# Shaping a minibinder against a mycobacterial anti-sigma factor antagonist

A loop phenylalanine, accompanied by aspartates and a partly hydrophobic helical surface, marks this site on an anti-sigma factor antagonist from Mycobacteriaceae. All structures and binding effects described here were computed, not measured.

Target sequence: MRLLAVEHEAHDDVVIVSVKGDVDSSNVGELAAHLATALELASAQPIRPVVIDLQAVDFFGSAALNAVLDCHEDAKAGGTSIRLVADHDQVLRPIQVTELDRVFDIYPTFAAALQRRRQ

Starting 90-residue binder: NKVAILLRDKGNKIYVVVMVVTGEKGRVTDLEIEPSEIGVPEDSTVEEIEKDDEAFNRIVELLKKNRKKLGLSKEQLKRAIEKLKKERAQ

Backbone model:
């Protein structure tokens, strides 16, 4: 099991949540807490999107999917949005097989996620 | 309902993960199964597991045993099992 590390960082035009390691039911509360704080920051003026960087995640299962989905719904309710960064099977496969790729905005690189114009 | 079988690397062990999505909001549950629980080698592929009748039957029994943990009603479980059987037959 690879230990979970989550950090968030607020910038002028984006709030970033960086996630590393395995996300499962035993540790997802830490991820959810960081996501909630990031959304609070992102919903303050000026409103900013949240970028969730999953490139260093080693496992991304149902607990992680539900936490990100809750974040997506909360962001929408707060007038902002989330962007996911992932390019590897450990994250992409669970999203694809659950068809949540129809819900999430997913980018292969951090640079791509930052270049998205707000719509 | 949607259901899928995945392989997960957790340490130096591979787990079979059955993911279930229910409802319009896409709530996700899963069950993590060690290969030994269904009698398959640690290096088995999803395709090999899906073609192995005995392994598949053990997966179904584990889903039934864990229904409440997965947050599934009896009807949701029935549909999940039917979906797995349908996909396996294809």
């Amino acid at each position: 099991m690879r230990l979970l590390a989550v950090e968030h960082e607020a910038h002028d035009d984006v709030v970033i949540v960086s996630v590393k390691g395995d996300v499962d039911s035993s540790n997802v509360g830490e991820l959810a807490a960081h996501l909630a704080t990031a959304l609070e920051l992102a919903s303050a003026q000026p409103i900013r999107p949240v970028v969730i960087d999953l490139q260093a995640v080693d496992f991304f299962g149902s607990a992680a999917l539900n936490a990100v989905l809750d974040c997506h719904e909360d962001a929408k309710a707060g007038g902002t949005s989330i962007r996911l960064v992932a390019d590897h099977d450990q994250v992409l496969r669970p999203i694809q097989v659950t068809e949540l790729d129809r819900v999430f905005d997913i980018y292969p690189t951090f640079a791509a996620a930052l270049q998205r114009r707000r719509q | 309902n949607k259901v899928a079988i995945l392989l997960r690397d957790k340490g130096n062990k591979i787990y079979v993960v059955v993911m279930v999505v229910t409802g319009e909001k896409g709530r996700v549950t899963d069950l993590e199964i060690e290969p030994s629980e269904i009698g398959v080698p640690e290096d088995s592929t999803v395709e090999e597991i899906e073609k192995d009748d005995e392994a598949f039957n053990r997966i179904v029994e584990l889903l039934k045993k864990n229904r409440k943990k997965l947050g599934l009603s009896k009807e949701q479980l029935k549909r999940a099992i039917e979906k797995l059987k349908k996909e396996r037959a294809q």

That phenylalanine, target Phe59, initially lay against binder Arg8. Along the same first strand, Ala4 and Leu6 touched target Val97, and Lys2 paired with target Glu99. The second and third strands covered the surface around target Ser62 and Thr98. Each step was compared with the reference, meaning the best design up to that point.

## 1. A4M

Modeling suggested that, upon A4M, the binder gained affinity. On the first strand, Ala4 had reached only target Val97, whereas methionine also met Arg93 and Pro94, so its flexible length probably covered this helix better. Binder Arg8 gained a salt bridge to target Asp22, although binder Leu6 and Met19 lost some packing. A4M entered the reference.

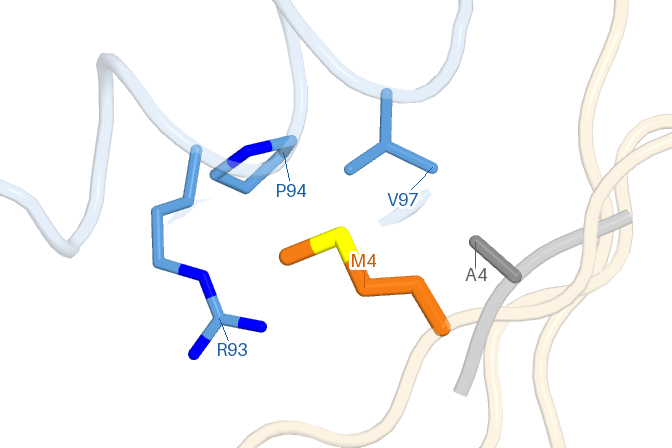
A4M, with the old side chain gray, the new one orange, and target Arg93, Pro94 and Val97 blue. Each close-up shows one of several predicted models, with close polar atoms joined by dashes; the text counts only contacts that most of the models share.

## 2. D9K

Judged against the reference, D9K greatly diminished predicted binding. Binder Asp9, on the first strand, had made no lasting target contact, yet reversing its charge left the binder without a reliable placement. The contacts did not explain the loss.

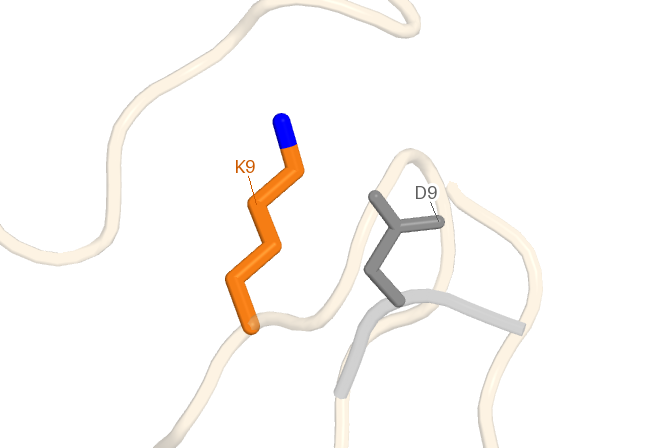
D9K overlaid on the earlier pose, with no target residue near enough to draw.

## 3. R8L and R27N

The R8L, R27N variant was compared with the reference, and its modeled binding was judged far worse. Binder Arg8 had rested on target Phe59 and formed salt bridges with Asp22 and Asp24, while third-strand Arg27 only grazed target Asn66. No convincing complex emerged. Leaving the aspartates unpaired was a plausible cause, though neither replacement was tested alone.

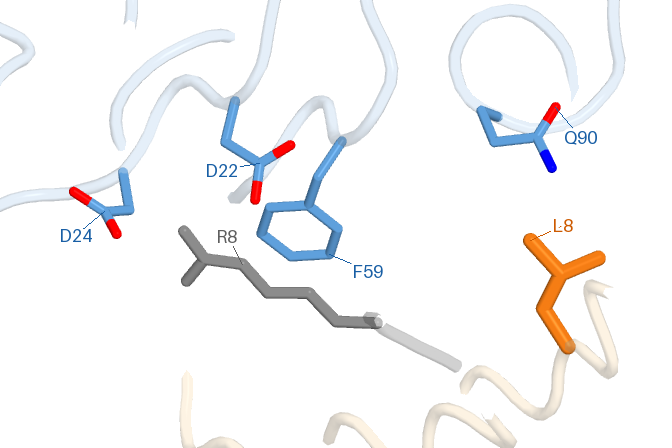
R8L overlaid on the earlier pose, beside target Asp22, Asp24 and Phe59.

## 4. R8F and V28L

R8F with V28L seemed to hurt predicted binding severely. Phenylalanine could not reproduce the salt bridges of binder Arg8, and leucine reshaped a third-strand position nestled against target Ser62, Leu65 and Thr98. The variant could not be placed with confidence, and either replacement might have been responsible.

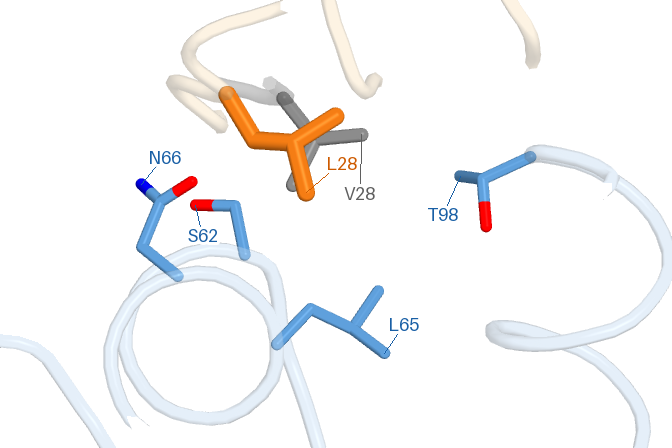
V28L among target Ser62, Leu65, Asn66 and Thr98.

## 5. L6Y and V28M

The L6Y, V28M variant showed much poorer computed binding. Binder position 6 exchanged target Pro94 for Phe59, and Met28 kept the backbone hydrogen bond to target Asn66 but lost Thr98. Binder Met4 and Met19 also left Pro94, suggesting that the pair uncovered useful nonpolar surface.

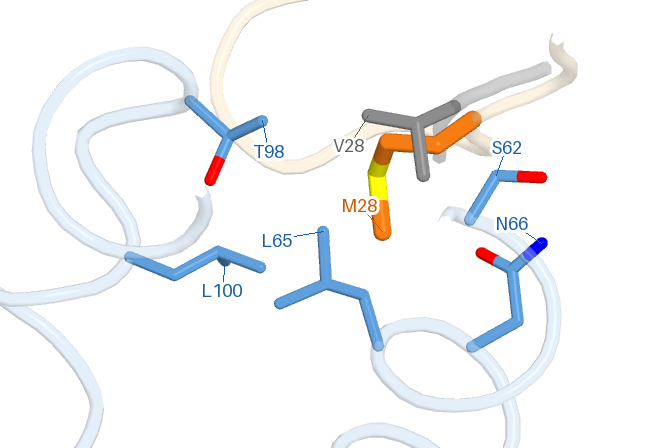
V28M with target Ser62, Leu65, Asn66, Thr98 and Leu100.

## 6. V28F and K83F

The prediction was that V28F with K83F strengthened binding. Binder Phe28 kept valine's contacts and added packing against target Asn66 and Leu100, while neighboring Thr29 gained a backbone hydrogen bond to target Ser62. Position 83, in the binder's third helix, had no persistent contact before or after. The ring at 28 may have filled the hydrophobic patch better, but its effect was not isolated. Both replacements were carried forward.

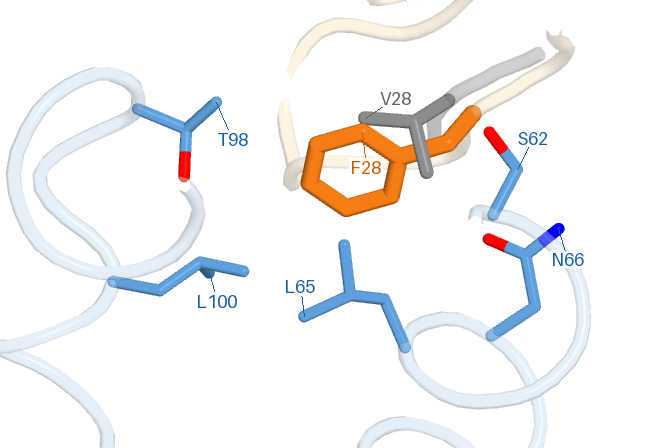
V28F with target Ser62, Leu65, Asn66, Thr98 and Leu100.

## 7. V17E

Modeling suggested that V17E cost the binder much of its affinity. Second-strand Val17 had leaned on target Phe59, and the variant found no dependable pose. A carboxylate is costly to strip of water and probably suited that aromatic neighbor poorly.

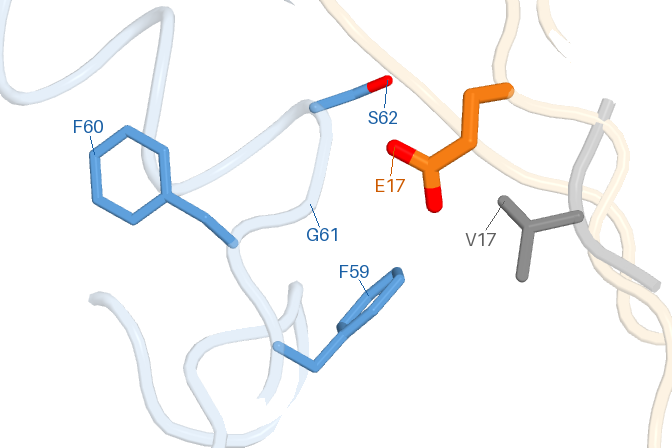
V17E overlaid on the earlier pose, near target Phe59, Phe60, Gly61 and Ser62.

## 8. K10R and F28V

Against the reference, K10R with F28V made essentially no difference to predicted binding. First-strand Arg10 preserved a backbone hydrogen bond with target Met1 and added a salt bridge to Asp24. Binder Val28 gave up packing against target Asn66, Thr98 and Leu100, and Thr29 lost its hydrogen bond. Gain and loss may have canceled, and the reference stayed unchanged.

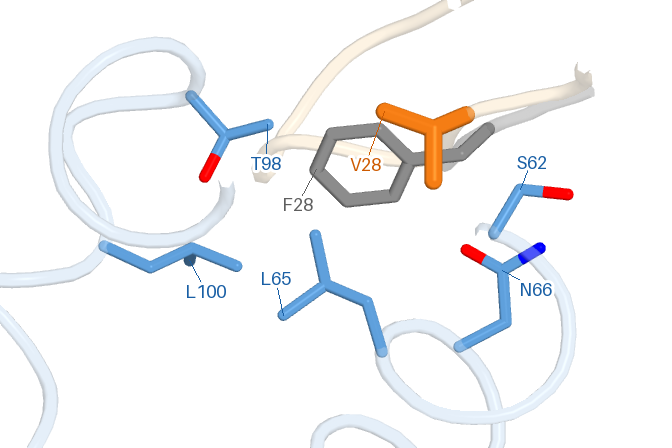
F28V with target Ser62, Leu65, Asn66, Thr98 and Leu100.

## 9. I5E and G11L

The I5E, G11L variant was judged far worse in modeled binding. The backbone of first-strand Ile5 had hydrogen-bonded to target Arg93, and Gly11, in a binder loop, had brushed target Met1. The variant's placement was uncertain. Either a new charge on the strand or a less flexible loop could have disturbed this edge.

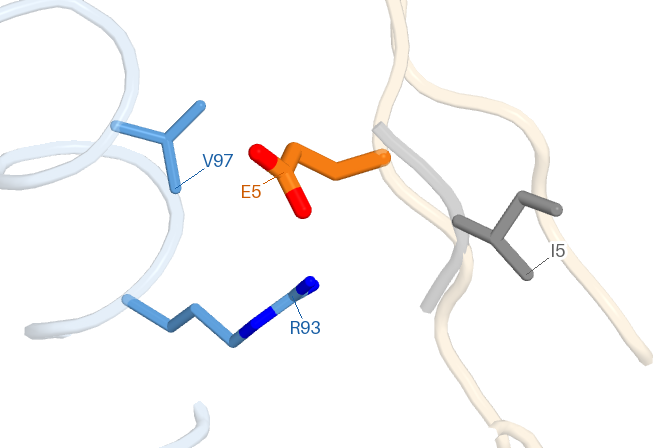
I5E overlaid on the earlier pose, near target Arg93 and Val97.

## 10. V46W

V46W appeared to damage predicted binding badly. Val46, in the binder's first helix, had scarcely reached target Arg93, so lost contact hardly explained the absence of a credible complex. The bulky indole may have crowded the binder's own fold.

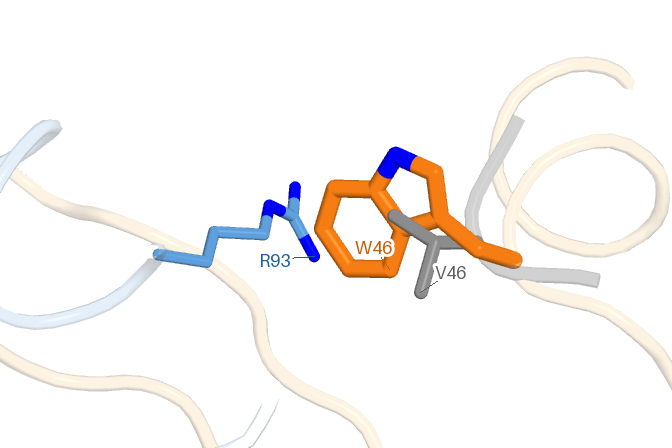
V46W beside target Arg93.

## 11. V17S and M19L

The V17S, M19L variant showed far weaker computed binding. On the second strand, Val17 had contacted target Phe59, and Met19 had spanned target Gly61, Ser62 and Leu65. No reliable pose remained. Serine's polarity or leucine's shorter, branched shape might have spoiled that fit.

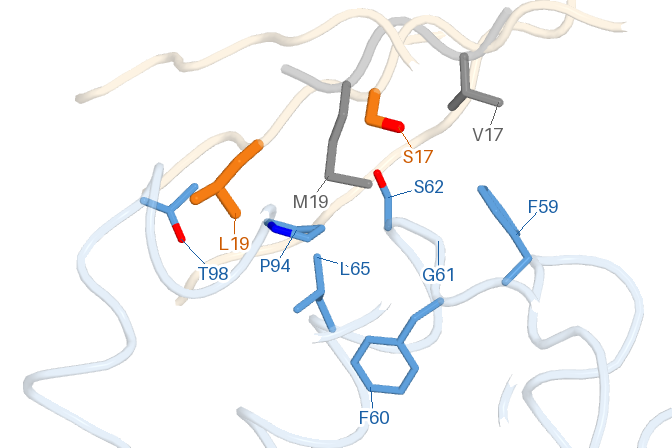
M19L and V17S overlaid on the earlier pose, with target residues including Phe59, Gly61, Ser62 and Leu65.

## 12. I5M and V17L

I5M with V17L was expected to weaken binding greatly. The binder shifted, and Leu17 met target Ser62, Leu65 and Pro94 instead of Phe59. Binder position 5 lost its hydrogen bond to target Arg93, and Arg8 traded its salt bridge with target Asp22 for a hydrogen bond to the Phe60 backbone. The new contacts apparently did not repay the losses.

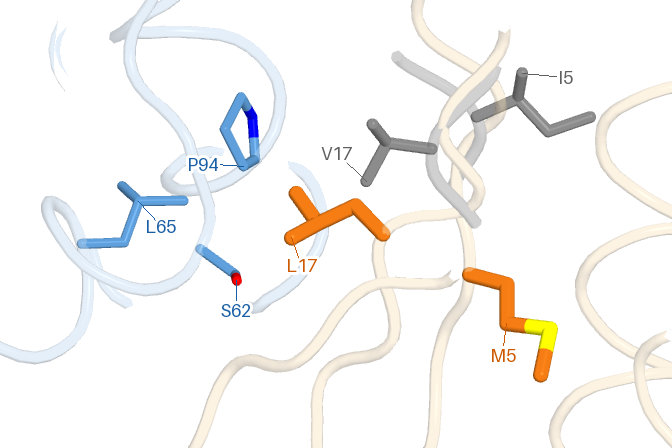
V17L and I5M, with the old binder overlaid on the new pose near target Ser62, Leu65 and Pro94.

## 13. R8Q

Modeling indicated a large loss of affinity upon R8Q. Neutral glutamine could not replace the binder's salt bridges to target Asp22 and Asp24, and no trustworthy placement was found. In this sequence background, the pose seemed to depend on arginine.

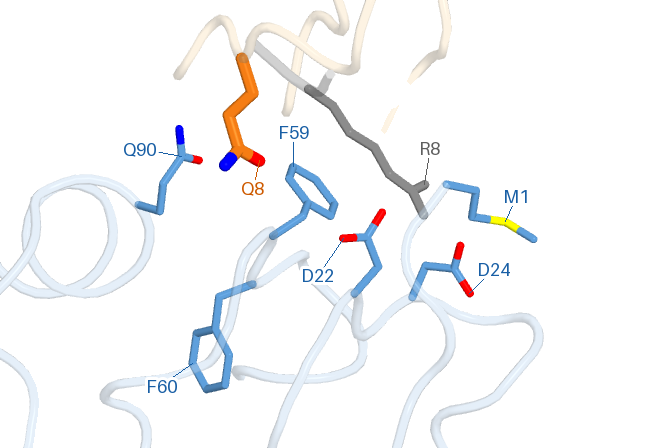
R8Q overlaid on the earlier pose, with target residues including Asp22, Asp24, Phe59 and Phe60.

## 14. R8G and K25N

Relative to the reference, R8G with K25N sharply reduced predicted binding. Glycine removed the binder side chain that had engaged target Phe59, Asp22 and Asp24, whereas loop residue Lys25 had only skimmed target Leu69 and Leu100. The lack of a settled pose echoed step 13, though K25N may have contributed.

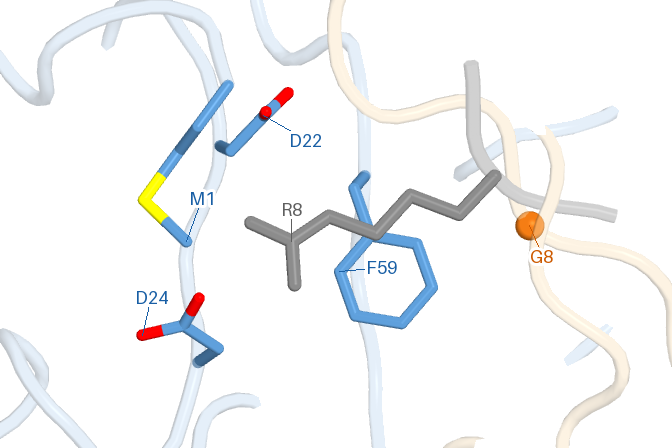
R8G near target Met1, Asp22, Asp24 and Phe59.

## 15. V17F

The V17F variant was assessed as far worse in computed binding. Binder Val17 had fitted against target Phe59, but the larger ring yielded no well-defined complex. Hydrophobicity alone was apparently insufficient here, and size or shape probably mattered too.

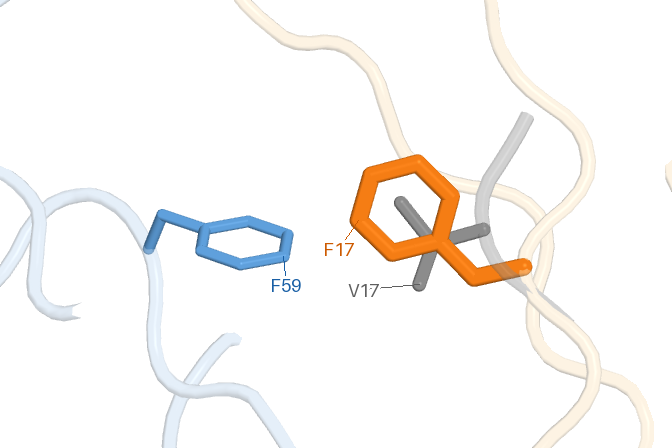
V17F beside target Phe59.

## 16. R8Q and D9K

R8Q with D9K seemed to help predicted binding greatly. In a shifted pose, binder Gln8 lay against target Phe59 and hydrogen-bonded to the Phe60 backbone, while position 9 moved from grazing target Arg2 to grazing Phe59. Binder Lys10 left target Met1 to contact Asp22 and form a salt bridge with Asp24, and binder Leu7 gained a backbone hydrogen bond to target Arg93. Binder Met4 and Val17 released target Val97 and Phe59, respectively.

Each replacement had fared very poorly alone, although D9K was tried on an earlier reference. Together they apparently favored an arrangement in which Lys10 took over the acidic patch from Arg8. Both entered the reference.

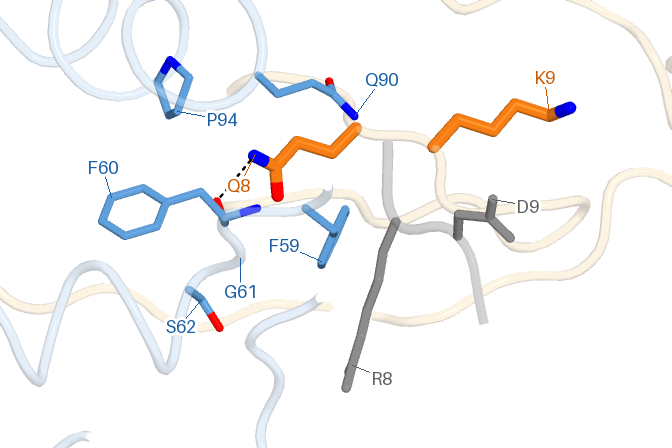
R8Q and D9K, with the old binder overlaid on the new pose near target residues including Phe59, Phe60 and Pro94.

## 17. I5A and G26P

The prediction was that I5A with G26P strengthened binding. Binder position 5 only brushed target Val97 before and after, but Pro26 turned a glancing loop contact with target Leu69 into real packing. Proline may have supplied nonpolar surface and stiffened the loop, though its contribution was not separated from alanine's. Both were kept.

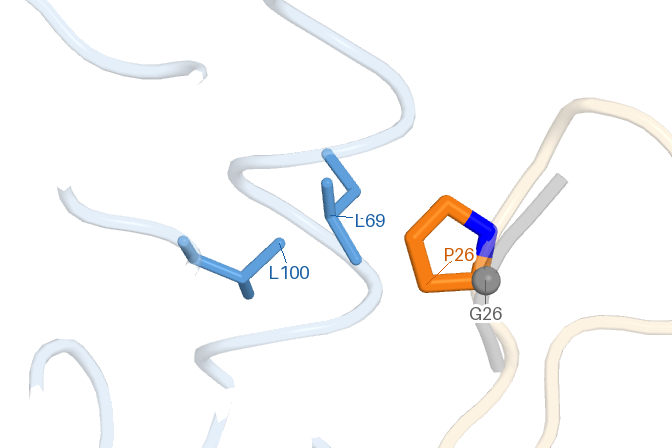
G26P beside target Leu69 and Leu100.

## The resulting design

The best design combined A4M, I5A, R8Q, D9K, G26P, V28F and K83F. It had a confidently modeled interface and was predicted to bind far better than the start.

Its sequence: NKVMALLQKKGNKIYVVVMVVTGEKPRFTDLEIEPSEIGVPEDSTVEEIEKDDEAFNRIVELLKKNRKKLGLSKEQLKRAIEFLKKERAQ

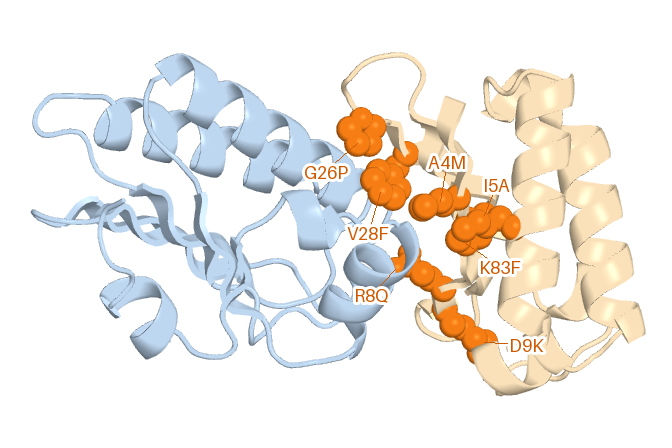
The whole complex, with the target pale blue, the binder pale orange, and side chains differing from the start as orange spheres.

## What this target wants from a binder

The predictions favored nonpolar coverage of the target's helices: binder Met4 and Met19 on Thr98, Leu6 on Pro94, Phe83 on Val97, Pro26 on Leu69, and an aromatic Phe28 among Leu65, Leu69, Thr98 and Leu100. Around target Phe59, they favored packing from binder Gln8, Lys10 and Tyr15, with a positive charge facing the nearby aspartates. Arg8 supplied that charge in one pose and Lys10 in the other.

Polar contacts completed the favored interface. Binder Lys2, Lys25 and Glu50 paired with target Glu99, Asp70 and Arg93, respectively, while binder Asp30 and the backbone at positions 7 and 28 hydrogen-bonded to target Ser62, Arg93 and Asn66.

In the earlier pose, the predictions disfavored tryptophan at binder position 46, every variant that replaced Val17, and every variant that removed Arg8 without D9K. They favored Gln8 and Lys9 only as a pair.